The target is the addiction module antitoxin from Pseudomonadota.

Target sequence: MPELEWSPKARAELLALIEYIADENPDAAQHLKDDIEVKAAKLPEHPKLYREGRVAGTREMIVTANYIVVYKETDAAVRILNVIHAAMQWPPV

Starting minibinder: SSEAKEVMLELLENPKDYYDFLKVAIKQLEKSGKEDSKAAKIFKKALKAVEKGEPPEELKKGAEEVIKQMSPEQLLKILKEYAASSQ

Structure prediction before any mutation:
Amino acid sequence: MPELEWSPKARAELLALIEYIADENPDAAQHLKDDIEVKAAKLPEHPKLYREGRVAGTREMIVTANYIVVYKETDAAVRILNVIHAAMQWPPV
Amino acid sequence: SSEAKEVMLELLENPKDYYDFLKVAIKQLEKSGKEDSKAAKIFKKALKAVEKGEPPEELKKGAEEVIKQMSPEQLLKILKEYAASSQ
């Protein structure tokens, strides 16, 4: 049974973030990518680990002071919805 | 670069993501002076099909083939703009 699903939007946002950091520091980019993936993989076992998000029905996993993973519980486990910068307006508009 | 292609192909699996991606891709091709390109024409046809419901499988396959043939730099530019457009 799949326990963790990444929305295509979240995968696009993760890749954009990692590529942005890699321009300056490829090792830091890889470390951040690995850290996000490891933390996200634990969410199905602990879906309520992180605070309730600004969008009802979602939660926000703080990865660093600068980056947040938005996810929700599903009947099957957890779906990652977005990877956002902590300073951005969320939800948009 | 190959990761960007894989992510884009996954975006085509969800009609909402497909629609949003196509709008961004068309705009980026226009900014690059490629509004009359084969790629832009295929994406525009796919967009119209999505607006009418589900795209026909051949038009979706056409968009996938275009994505597979695009340069890594153009793909990444489109993907970065797509990520930013919804935040």

Nothing here is measured: both the structures and the binding outcomes are computational predictions.

Trial 1 makes S86Q and Q87Y in the binder's tail. S86 hydrogen-bonds to target K9, while Q87 bonds to target E13 and the V83 backbone and touches I84 and M88. Predicted binding worsens. No reliable bound arrangement emerges, so we cannot blame either edit, and the start remains the parent, our best design so far.

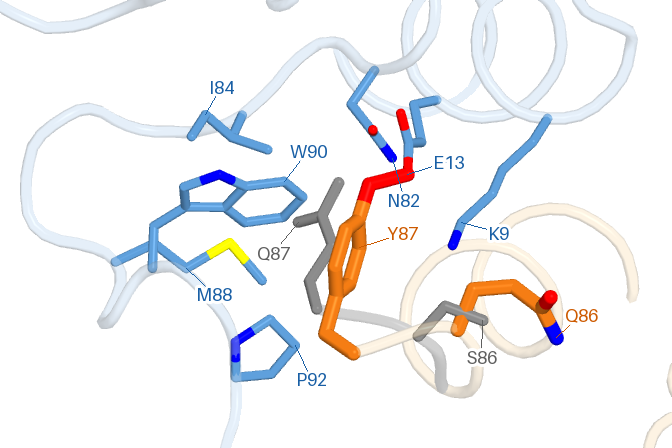
S86Q and Q87Y near target K9, E13, I84 and M88, with old side chains gray, new ones orange and target residues blue. In every panel, a dashed line is a polar contact in that particular model; some don't hold up in repeat predictions, and the text doesn't count them.

Trial 2 tries D17E in helix 2 and S85D in the tail, where the old residues graze target P8 and K9, respectively. The model expects binding to hold, and the parent stays. The longer E17 rests against P8, but the tail loses hydrogen bonds to target K9 and V83, perhaps cancelling the gain.

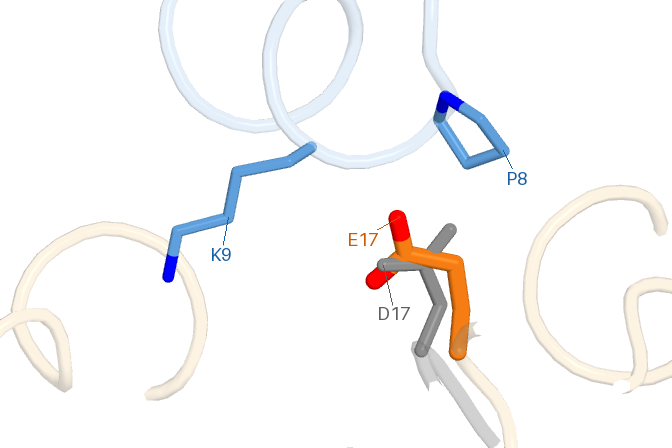
D17E beside target P8 and K9.

Trial 3 makes A4V and E10R in helix 1. A4 brushes target L15, and E10 forms a salt bridge with target R11. With these edits, the binder's hold is predicted to loosen. Its placement becomes uncertain, plausibly because two positive charges would now face each other.

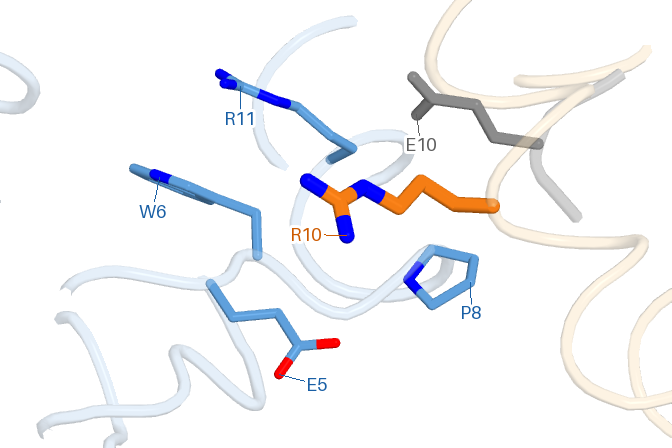
E10R near target E5, W6, P8 and R11.

Trial 4 pairs A83Q in helix 5 with S86Y. A83 lies against target E13, and S86 bonds to target K9. Computed binding worsens, with no dependable complex to inspect. Both replacements are larger, so crowding is one possibility.

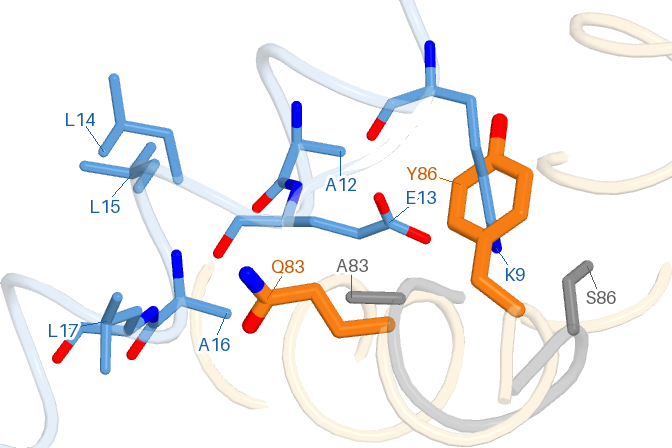
A83Q and S86Y overlaid on the parent's pose, near target K9, A12, E13 and A16.

Trial 5 combines L11Y and S86R, changing a leucine that touches target P8 and the serine bonded to target K9. The model expects binding to fall and cannot place the binder convincingly. Tyrosine may be too bulky beside P8, or arginine may repel K9.

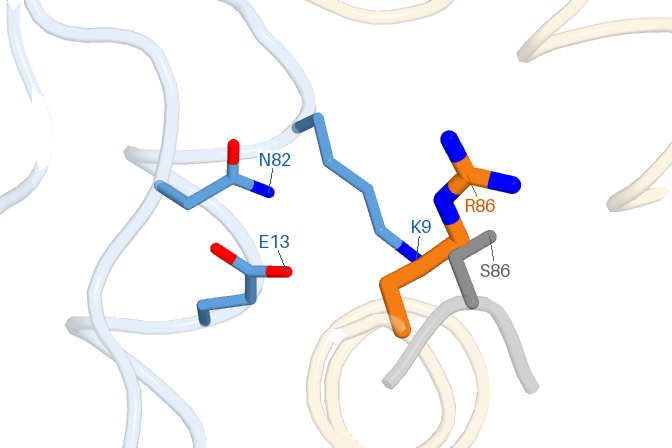
S86R overlaid on the parent's pose, near target K9, E13 and N82.

Trial 6 makes E10V, D17E and S86T, at residues that meet target R11, P8 and K9, respectively. The predicted hold loosens. No trustworthy arrangement results, but valine cannot form a salt bridge, which makes E10V one suspect.

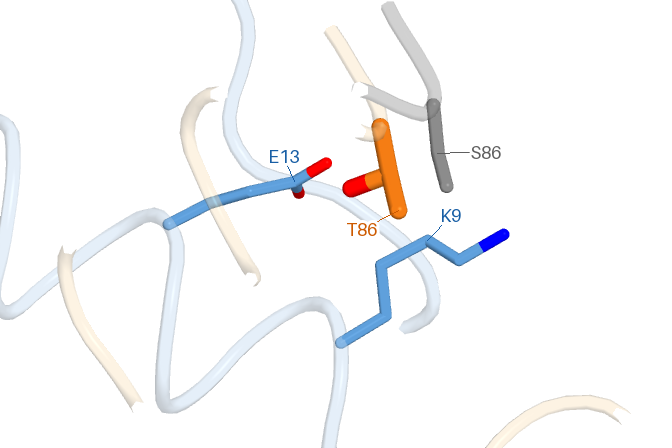
S86T beside target K9 and E13.

Trial 7 makes V7I and L11A in helix 1, where V7 touches target R11 and A12, and L11 touches target P8. Predicted binding improves, and this becomes the parent. I7 additionally reaches target P8 and L15, while A11 keeps P8. Binder Y82, A83 and S85 gain contacts with target P8, A12 and K9, respectively, although contacts with target A16 and E19 disappear, as does Y82's backbone bond to K9. Moving bulk from position 11 to 7 may seat the helices better.

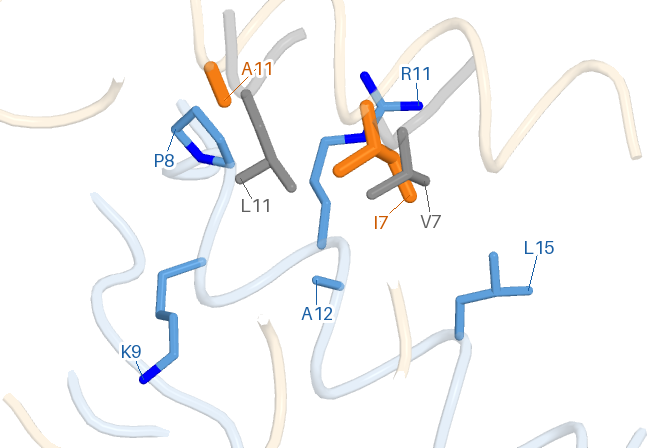
V7I and L11A against target P8, K9, R11, A12 and L15.

Trial 8 tries L76M and Q87V. In this parent, L76 in helix 5 has no consistent partner, and Q87 lies against target W90 and P92. The model expects binding to rise, so both edits carry forward. M76 reaches target E19, binder L79 gains target A16, and V87 only skims target K9. Methionine's flexible length may extend the interface, though its effect is not isolated.

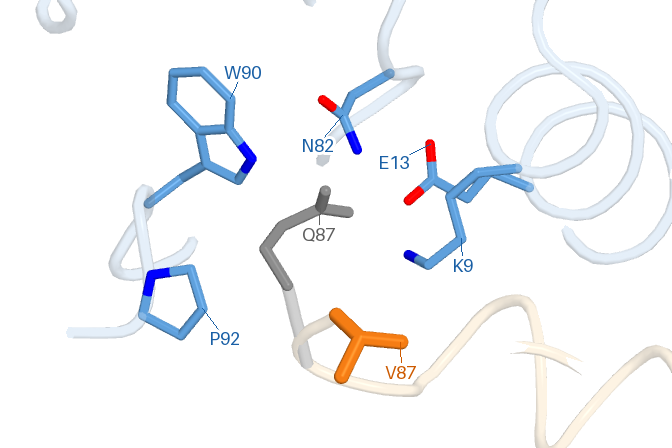
Q87V near target K9, E13, W90 and P92.

Trial 9 makes E73S and S86D. E73, in helix 5, makes no lasting contact, and S86 now touches target P92. With both edits present, the hold is predicted to tighten, giving a new parent. S73 stays uninvolved, D86 keeps P92, and binder V87 settles against target K9. An acidic tail may suit the neighborhood of that lysine, although no salt bridge to it appears.

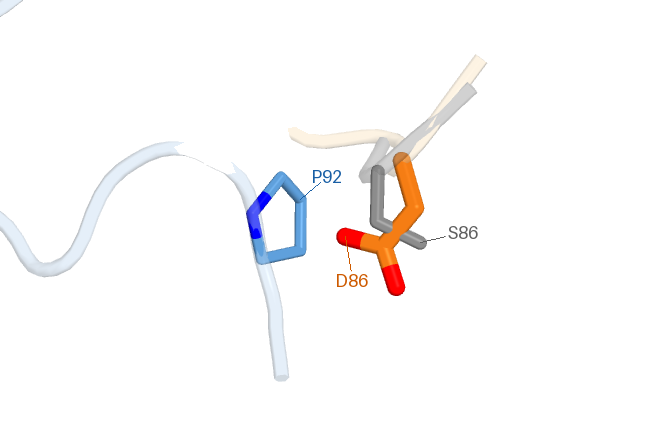
S86D beside target P92.

Trial 10 pairs E10P with D17E. Both old residues touch target P8, and they form salt bridges with target R11 and R79, respectively. Computed binding worsens. E17 keeps its partners, but P10 loses both, and binder I7 slips off P8. Proline is the likelier cause, since it removes a charge and tends to disrupt helices.

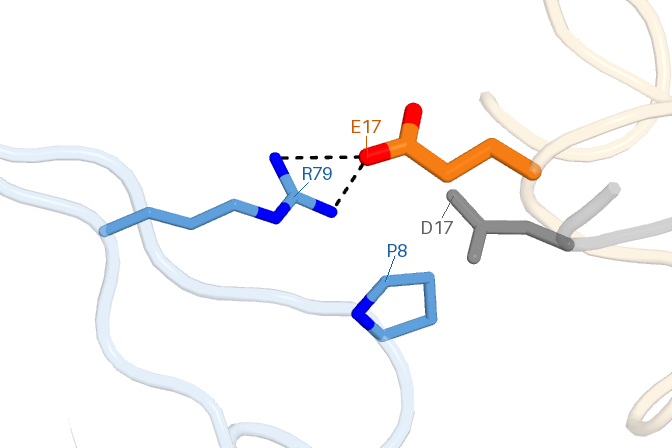
D17E with target P8 and R79.

Trial 11 makes E3K and A11G in helix 1, where E3 rests on target L15 and A11 on target P8. The model expects binding to fall sharply and finds no credible complex. Lysine may repel nearby target R11, while glycine removes a contacting methyl group and may destabilize the helix.

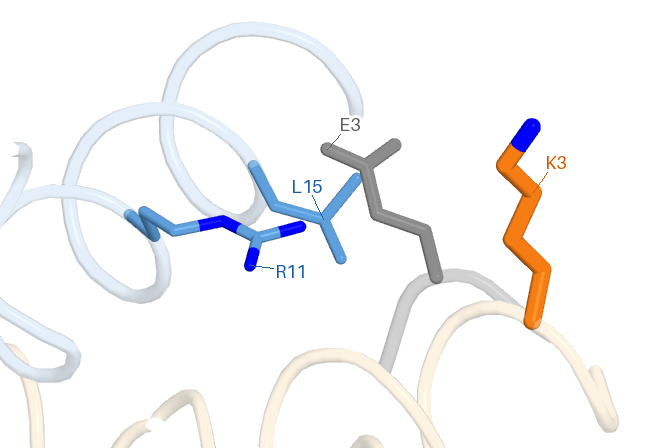
E3K overlaid on the parent's pose, near target R11 and L15.

Trial 12 tries M76D and L79F in helix 5. M76 touches target E19, and L79 covers target A12 and L15. The hold is predicted to loosen. F79 keeps both partners, but D76 disengages, binder A83 leaves target E13, and binder E6 loses a salt bridge to target R11. Aspartate is probably too short and wrongly charged for E19, and the aromatic ring may also shift the helix.

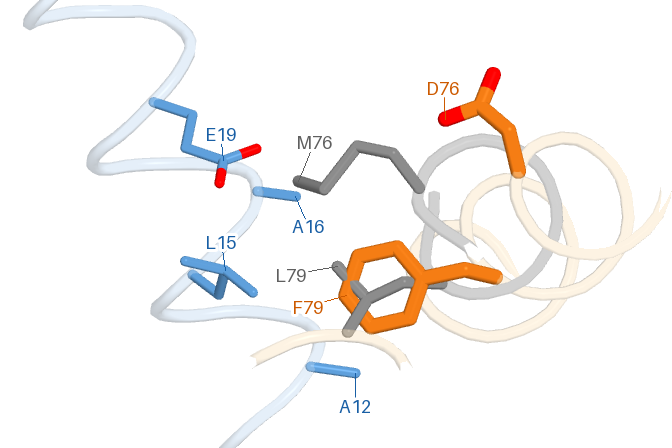
M76D and L79F facing target A12, L15, A16 and E19.

Trial 13 makes Y18R and L79V. Y18, in helix 2, has no regular target partner, while L79 touches target A12 and L15. Predicted binding improves, and both edits join the parent. R18 also stays out of the interface, and V79 retains only A12, so the contacts do not explain the gain.

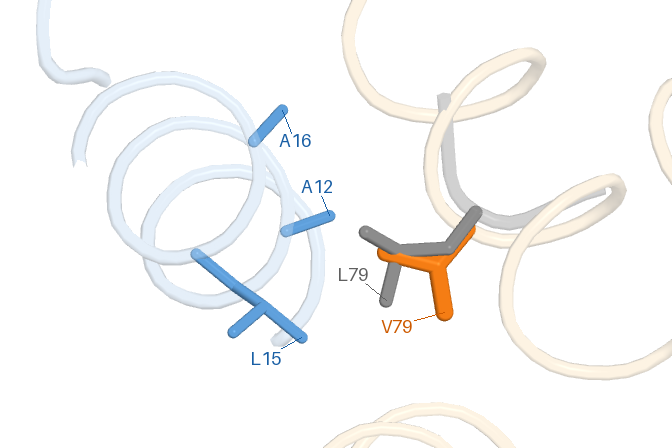
L79V facing target A12, L15 and A16.

Trial 14 combines A83N and S85Q. Both old residues make backbone hydrogen bonds to target K9, and A83 also nestles against target A12 and E13. The model expects binding to fall steeply. The binder has no well-defined placement, possibly because asparagine overfills the space that alanine occupies.

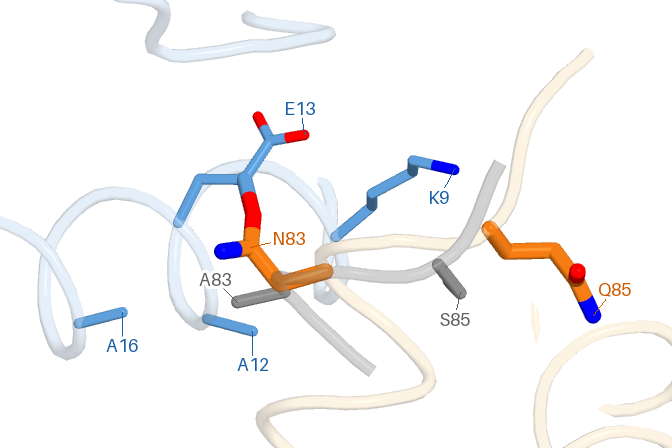
A83N and S85Q near target K9, A12, E13 and A16.

Trial 15 makes V79I and Y82F in helix 5. V79 touches target A12, and Y82 spans target P8, K9 and A12. The predicted hold stays about the same, and the parent is kept. I79 adds target L15, and F82 preserves the ring's contacts, suggesting that the tyrosine hydroxyl matters little.

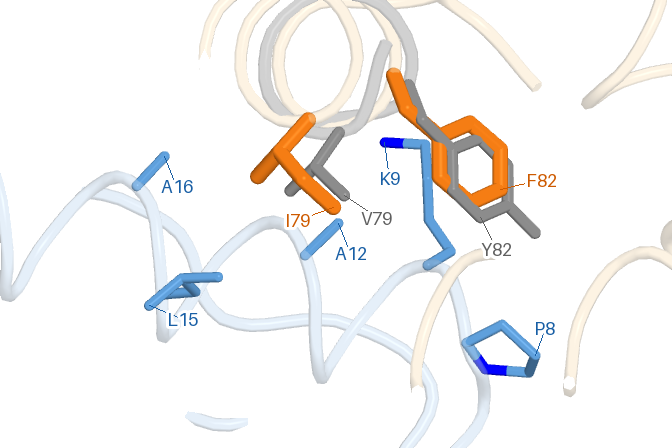
V79I and Y82F against target P8, K9, A12 and L15.

Trial 16 makes K5Q and E13K in the binder's helix 1 and L22A in its helix 2. None of the old residues consistently meets the target. Computed binding improves, making this the parent. The new residues also stay clear, while binder I7 loses target P8 and binder E10 loses its salt bridge to target R11. These contacts leave the improvement unexplained.

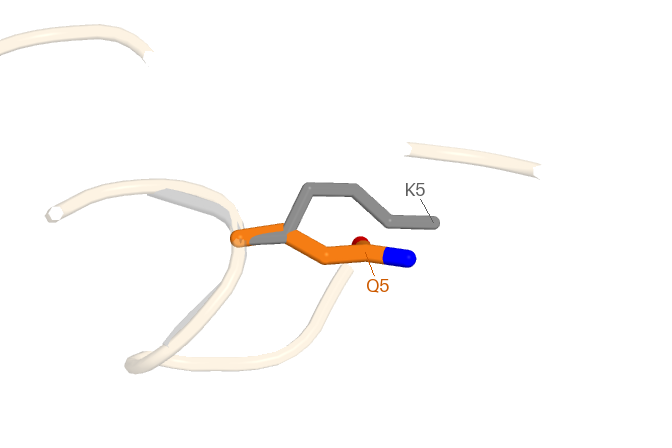
K5Q, with no target residue close enough to draw.

Trial 17 tries V79L and A83I. Both old residues touch target A12, and A83 also meets target E13 and bonds through its backbone to target K9. The model expects binding to fall greatly. I83 keeps A12 and E13 but loses that bond, although binder V87 gains one to K9. L79 only grazes A12 and L15, and binder E3, E10 and M76 lose interactions with target R11, P8 and L15, respectively. Since earlier parents tolerate L79, isoleucine probably wedges the helices apart.

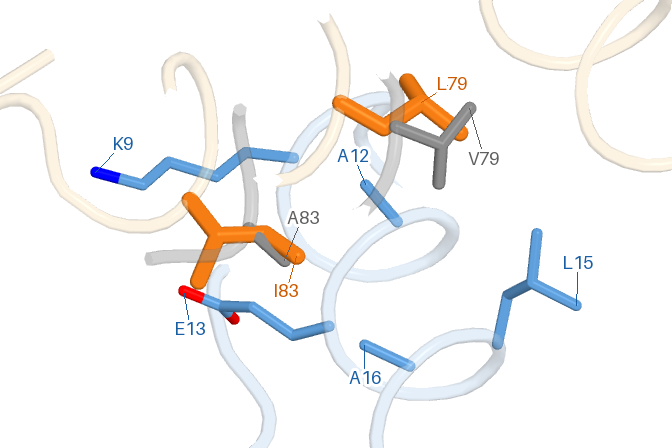
V79L and A83I near target K9, A12, E13 and L15.

The best design comes from trial 16 and is predicted to bind far better than the start, with a confidently modelled interface. It carries K5Q, V7I, L11A, E13K, Y18R, L22A, E73S, L76M, L79V, S86D and Q87V.

Final sequence: SSEAQEIMLEALKNPKDRYDFAKVAIKQLEKSGKEDSKAAKIFKKALKAVEKGEPPEELKKGAEEVIKQMSPSQLMKIVKEYAASDV

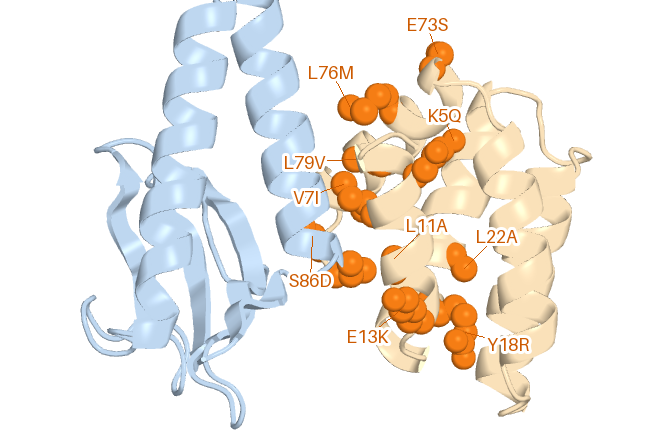
The final complex, with the target pale blue, the binder pale orange and side chains that differ from the start as orange spheres.

What does this target want? The predictions favor covering its helix from P8 to E19 with binder helices 1 and 5, though each preference is inferred from grouped edits. In helix 1, they favor isoleucine at 7 against target R11, A12 and L15, alanine at 11 beside target P8, and glutamates at 3, 6 and 10 around R11.

In helix 5, they favor methionine at 76 reaching target L15 and E19, valine or isoleucine at 79 over target A12, an aromatic ring at 82, and a small alanine at 83. In the tail, they favor a backbone bond from 85 to target K9, aspartate at 86 by target P92, and valine at 87 by K9.

They disfavor positive charge at binder positions 3 and 10, proline or glycine on helix 1's contact face, aspartate at 76, and especially extra bulk at 83, where every variant tried is predicted to bind more weakly.